Fitting a helical minibinder to a chagasin domain

How does a small helical protein hold on to a surface made of strands and loops? Such a site presents oily side chains that need covering, along with charges and backbone groups that give up water only at a price. Our target was a bacterial proteinase inhibitor I42 chagasin domain-containing protein, possibly just one domain of it, and our binder had 63 residues.

The target sequence was: MSVGVPGGYSGWSFDLTSEATGVFREALQGVVGVEYEPFAFATQVVEGVNYSFLAKARPVVPDPQLNVAQVHVFAPLPGQGSPKLEGIEVIQP

The starting design was: MTAEELLKIFDEDADKGFKEFMKWLKSVGLDLGGEEKQFVEDLKAYREKDEEKFRAFIINVMN

Predicted starting complex, target first:
Amino acid sequence: MSVGVPGGYSGWSFDLTSEATGVFREALQGVVGVEYEPFAFATQVVEGVNYSFLAKARPVVPDPQLNVAQVHVFAPLPGQGSPKLEGIEVIQP
Amino acid sequence: MTAEELLKIFDEDADKGFKEFMKWLKSVGLDLGGEEKQFVEDLKAYREKDEEKFRAFIINVMN
């Protein structure tokens, strides 16, 4: 129900770095039907980086209603694969 | 409420500004539950660090 991050995550960053933006974009390749624009993120260092993004969500329809979703991404260490979308939690309006 | 209206509230009463922004976030589907307090503290720190970026953030998020 509620959106948040478990212990071990950083606090929330509101300055979307090029690295975080790149991770988000790669993880959401091929996702259709909704446009996601991240505006905040938190990280947890593992063998790689777990990201928790907050993103504006705009369904690709006429006169879309703005929603917010929490988007979970795992970014492997360099050379160990590409960022992977782990889940999207969308709270219905 | 527009981003400009909210930023005017921030200029007059920052605590009220944060309360109104969190209310707006809830209206668009974000419910942080027990983590709302920490989120607000992080957002306050961001505003203190760079108010111009904070103002741009508010405009961007609310559009």

Every structure here was computed, and every gain, loss or tie in binding was an estimate, never a measurement.

At the start, the binder's third and fourth helices lay against the target's W12, F14, F39 and L54, while its second helix and the following loop reached V3, L66 and V68. A script chose the substitutions, making each candidate from the current lead, initially the starting design.

The binder with E35V was predicted to match the current lead, which stayed in place. Glutamate 35, in the third helix, had touched the target's G4 and hydrogen-bonded to the backbone of V5. Valine kept the first contact and could not make the second, suggesting that this hydrogen bond had been worth little.

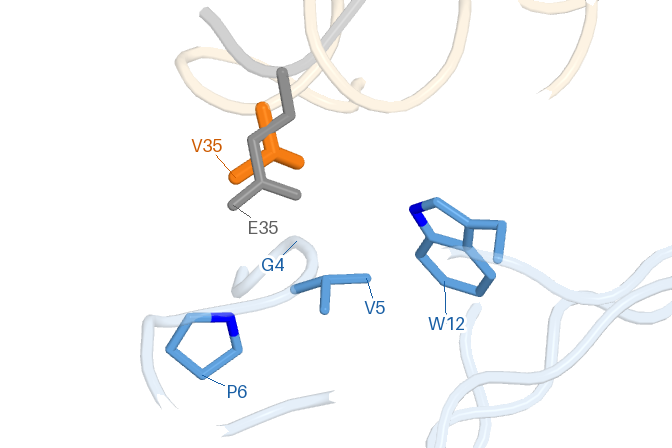
E35V near target G4, V5, P6 and W12, with the old side chain gray, the new one orange and target residues blue, as in all the close-ups. Each close-up shows one of several predicted models, with close polar atoms joined by dashes; the description keeps to bonds found in a majority of the models.

The N60D substitution left computed affinity about the same and was not kept. This fourth-helix residue bonded to the target's K56 through its backbone, which aspartate did equally well. The new negative charge sat near the target's E37, apparently at little cost.

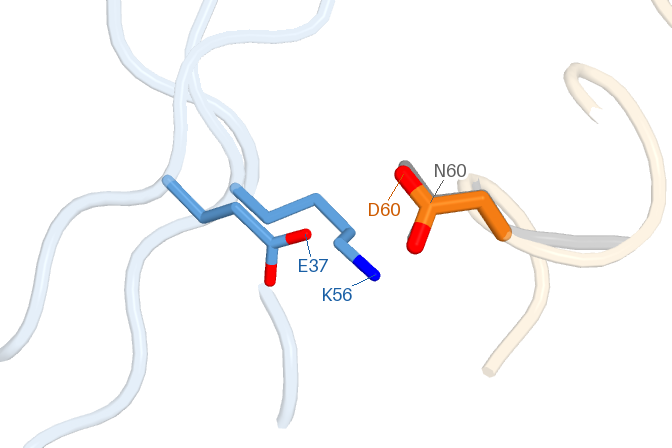
N60D with target E37 and K56.

For V28K, the predicted consequence was a large gain in binding. Valine, in the second helix, had rested on the target's L66. Lysine lay against N67 and V68 instead, preserving the backbone hydrogen bond to V68. Nearby, the binder's G29 gained a backbone hydrogen bond with the target's I91, and D31 settled against that same residue. The longer side chain may have let the adjoining loop seat better. This became the current lead.

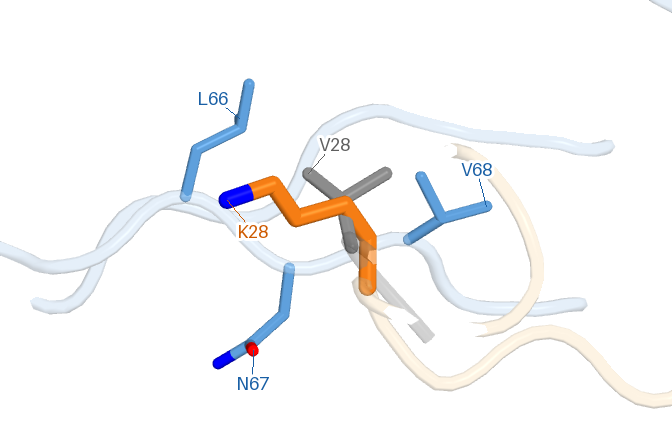
V28K with target L66, N67 and V68.

The binder with L30I+D31L underperformed the current lead in the prediction and was dropped. In the loop, position 30 exchanged the target's L54 for V3 and A69 while keeping V68, and position 31 stayed on I91. Branching near the backbone might have suited position 30 poorly, but the two effects could not be separated.

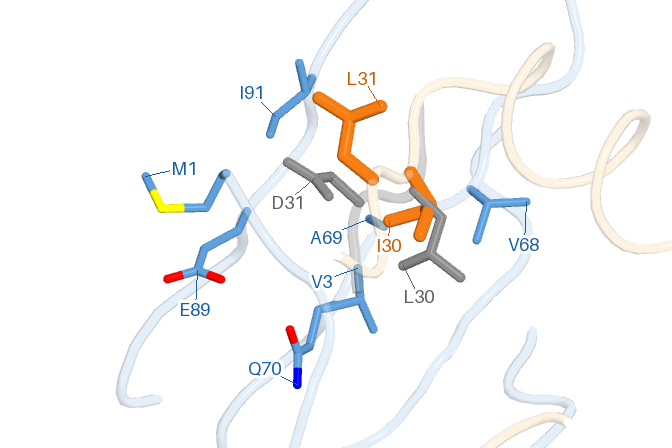
L30I+D31L with target residues including V3, V68, A69 and I91.

The A14P+E35I substitutions compromised predicted affinity and were set aside. Glutamate 35 had no stable contact in the current lead, whereas isoleucine reached the target's G4 and W12. Binder position 14 stayed clear of the target, but it lies in the second helix, where proline would remove a backbone hydrogen bond. That was a plausible, unproven source of the loss.

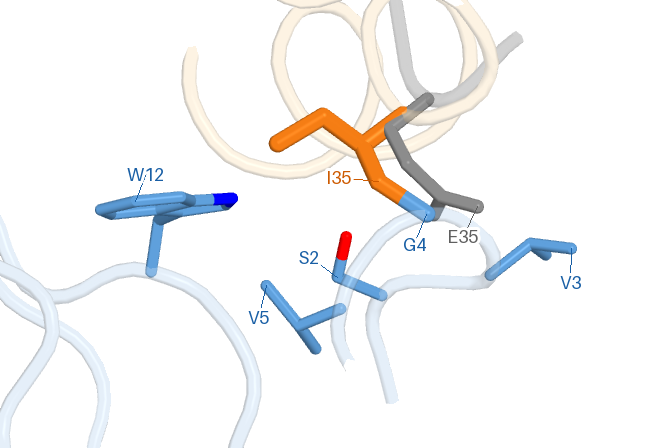
E35I with target S2, V3, G4, V5 and W12.

With V61L, the modelled result was a loss, so valine stayed. Leucine, in the fourth helix, kept the contact with the target's F39 and added packing and a backbone hydrogen bond to K56. Across the interface, however, the binder's W24, K28 and G29 lost their links to the target's L66, N67 and I91. Extra bulk at one end may have loosened the other.

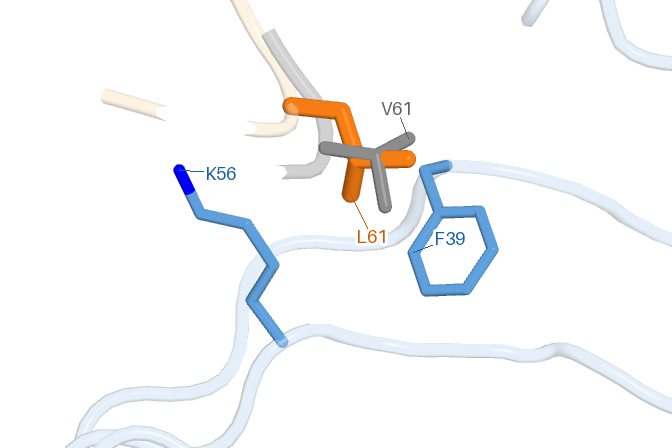
V61L with target F39 and K56.

The binder with L32I+L43Y was expected to fall far short of the current lead and went no further. Isoleucine in the loop only grazed the target's S2 and V3, and tyrosine in the third helix sat on F14 as leucine had. The loop's G29 and D31 let go of the target's I91, and the binder's Y46 lost a hydrogen bond to D15. Either substitution could have caused this disruption.

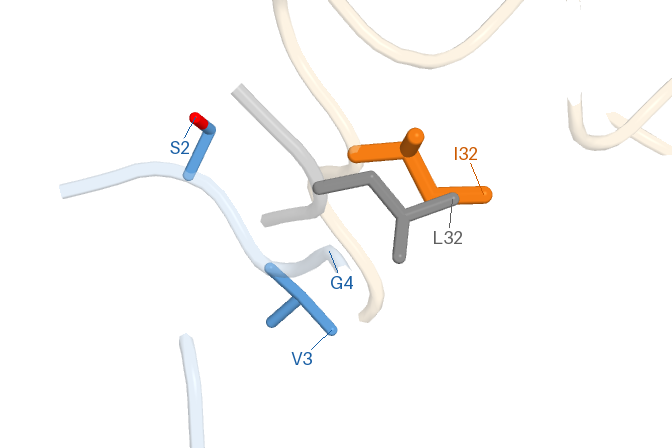
L32I with target S2, V3 and G4.

The F39A substitution sharply reduced predicted affinity and was rejected. The binder's F39 had projected from the third helix onto the target's W12, F14 and L54. Alanine scarcely reached the two aromatic residues and missed L54, presumably leaving a hollow where the ring had covered hydrophobic surface.

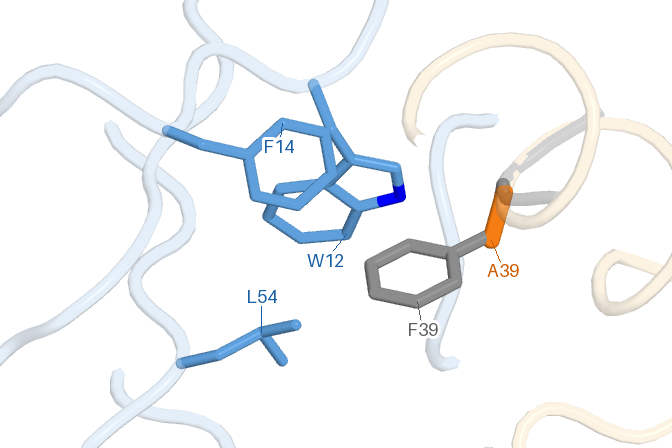
Binder F39A with target W12, F14 and L54.

For F39V+Y46F, the computed consequence was a large loss, and the current lead held. Valine, like alanine, only brushed the target's W12 and F14. Further along the helix, phenylalanine 46 kept F14 but lacked the hydroxyl to bond with the target's D15. The small residue at 39 might have been enough to explain the result, so the hydroxyl's value remained uncertain.

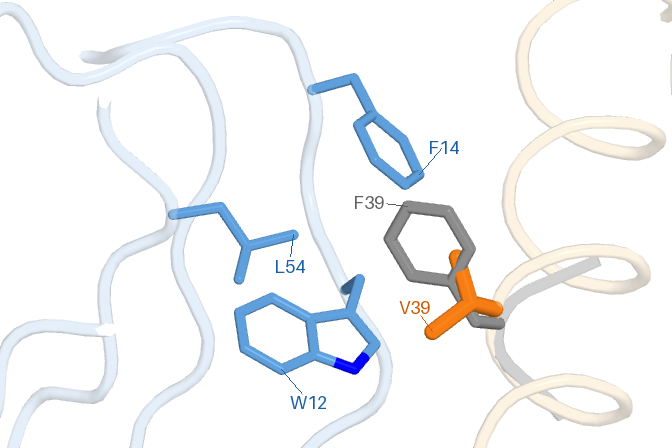
Binder F39V with target W12, F14 and L54.

The binder with L43V was predicted to bind about as well as the current lead and did not replace it. Both side chains rested on the target's F14, so this third-helix position seemed able to manage with a smaller hydrophobic group.

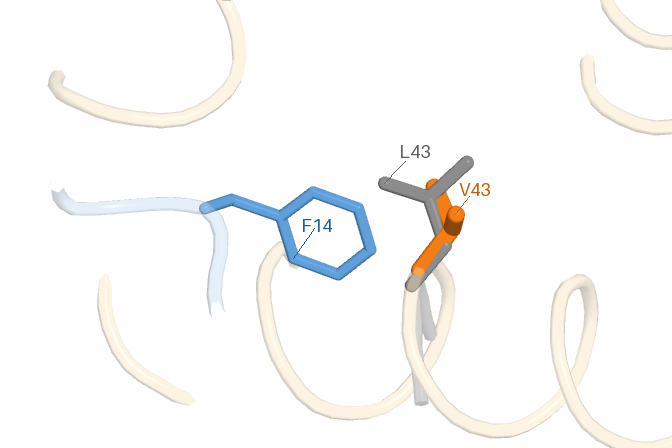
L43V with target F14.

The N63R substitution spared predicted affinity without improving it, and was not carried forward. The binder's last residue kept its backbone hydrogen bond to the target's R58, added another to K56 and formed a salt bridge with E37. It also brought positive charge close to K56. Attraction and repulsion may have cancelled, or both may have been weak at a chain end.

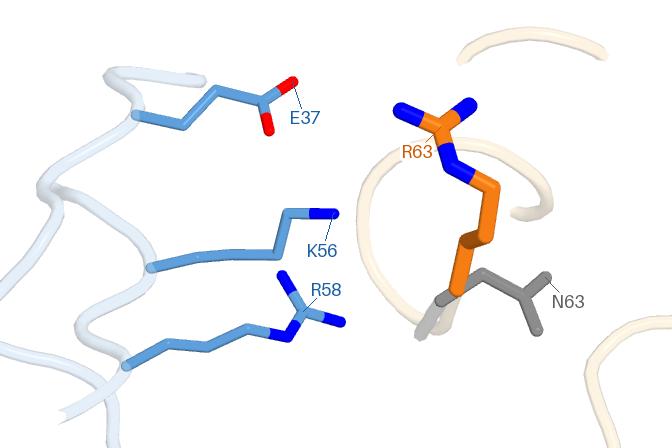
N63R with target E37, K56 and R58.

With K28Q+E35I, the prediction was a clear gain, and the binder shifted on the target. Glutamine 28 gave up lysine's contacts with the target's N67 and V68 and only skimmed L66. Isoleucine 35, replacing an unengaged glutamate, nestled against W12, L54 and I91. The binder's L30 moved off L54 and onto K56, L66 and N67, while W24 and G29 lost their links to L66 and I91. Burying a hydrophobic side chain probably helped, but the credit belonged to the pair, which became the current lead.

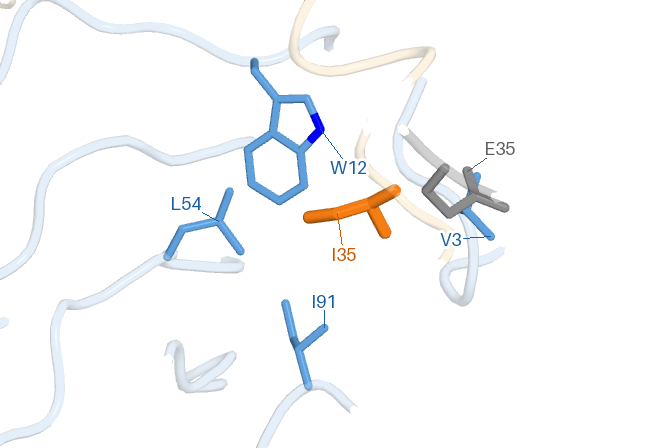
E35I with target V3, W12, L54 and I91, the old binder laid onto the new pose.

The binder with F39M bound less well than the current lead in the model and was discarded. The phenylalanine had been touching the target's F14, F39 and L54. Methionine kept F14 and L54 and reached W12, but missed the target's F39, and the binder's I35 slipped off I91. A flexible chain seemed an incomplete substitute for a broad, rigid ring.

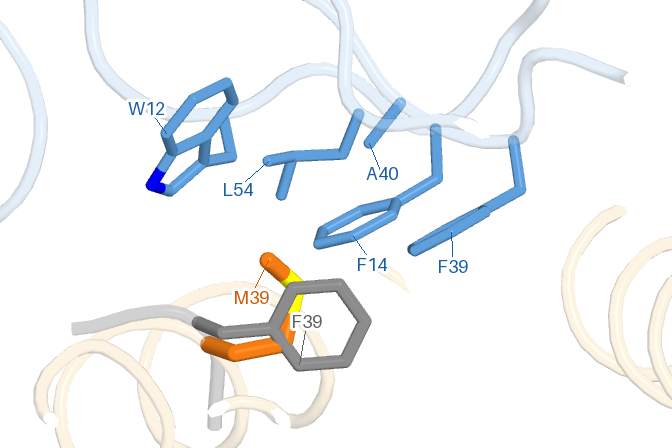
Binder F39M with target W12, F14, F39, A40 and L54.

The K19E+A56K substitutions left expected affinity essentially unchanged and were not adopted. These binder positions, in the second and fourth helices, had no lasting contact with the target before or after, which probably explains why changing their charges mattered so little.

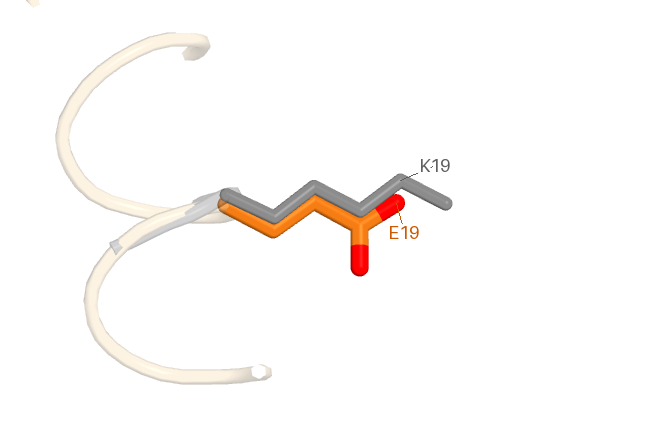
K19E, with no target residue near enough to be drawn.

For I35R, the modelled consequence was a severe loss, and isoleucine stayed. Arginine held none of the contacts with the target's W12, L54 and I91. The binder shifted again, with Q28 moving to V68 and L30 leaving K56, L66 and N67 for L54. A long, charged side chain was probably hard to bury in that hydrophobic spot.

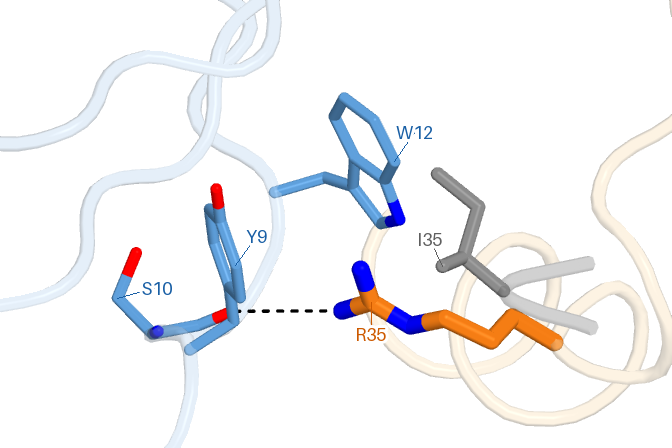
I35R with target Y9, S10 and W12, the old binder laid onto the new pose.

The binder with I35M was predicted to trail the current lead by a wide margin and was also dropped. Methionine is hydrophobic, yet it too failed to settle against the target's W12, L54 and I91. Charge therefore could not be the whole explanation, and isoleucine's compact, branched shape seemed to matter.

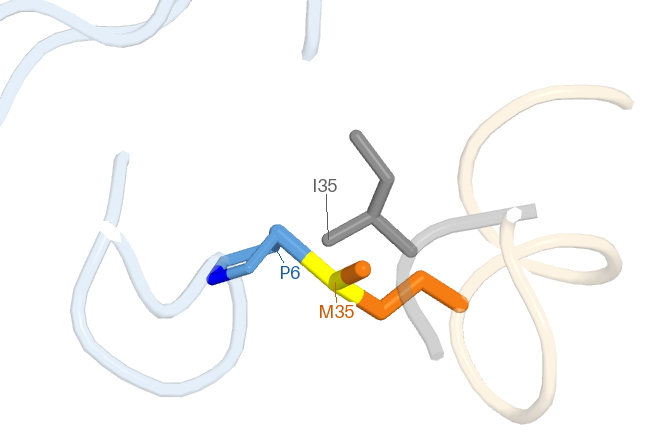
I35M with target P6, the old binder laid onto the new pose.

The G34T+D42L substitutions severely compromised predicted affinity and were not retained. Glycine 34, in the loop, had lightly touched the target's Q92. Aspartate 42, in the third helix, had lain against G11, W12 and F14 and hydrogen-bonded to the W12 backbone. The variant could not be placed reliably, so its contacts were unknown. Leucine cannot make that side-chain bond and threonine restricts a loop more than glycine, so either might have been responsible.

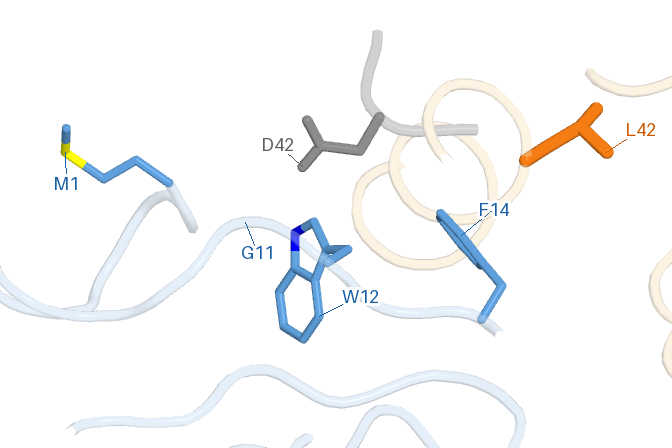
D42L with target M1, G11, W12 and F14, the variant laid onto the earlier design's pose.

With L30V, the computed result was a large loss, and leucine stayed. It had spanned the target's K56, L66, N67 and V68 from the loop, whereas valine reached only V68. The binder's V61 and N63 also lost their backbone hydrogen bonds to K56. Valine was probably too short to bridge this surface.

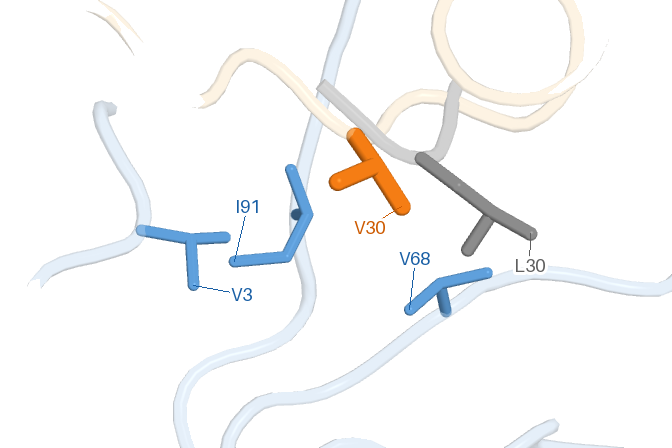
L30V with target V3, V68 and I91, the old binder laid onto the new pose.

The best design overall was thus the K28Q+E35I candidate, which differed from the start by V28Q+E35I. It was predicted to bind far better than the starting design, with a confidently modelled interface.

Its sequence was: MTAEELLKIFDEDADKGFKEFMKWLKSQGLDLGGIEKQFVEDLKAYREKDEEKFRAFIINVMN

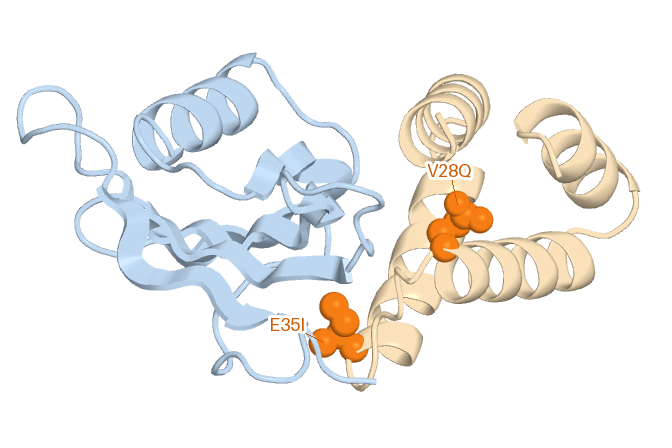
The whole final complex, with the target pale blue, the binder pale orange and the side chains that differ from the start as orange spheres.

So what did this target want? The predictions favored closely fitted hydrophobic side chains at three binder positions: leucine at 30 across the target's K56 and L66 to V68, isoleucine at 35 against W12, L54 and I91, and phenylalanine at 39 against F14, F39 and L54. Around them, the binder's L43, Y46 and F57 covered the target's F14, and a compact valine at 61 met the target's F39. The binder's D42 bonded to the W12 backbone and K53 paired with D15, although neither was tested alone. Position 28 influenced how the loop sat, but glutamine was never shown to be better than lysine by itself.

The predictions argued against shortening binder positions 30 or 39, putting methionine at 35 or 39 or arginine at 35, and enlarging 61 to leucine. They also suggested caution with proline in a helix and with changing G34 and D42 together. Added charges at the rim or away from the interface made little difference. What they favored most was the right shape on the target's hydrophobic surface.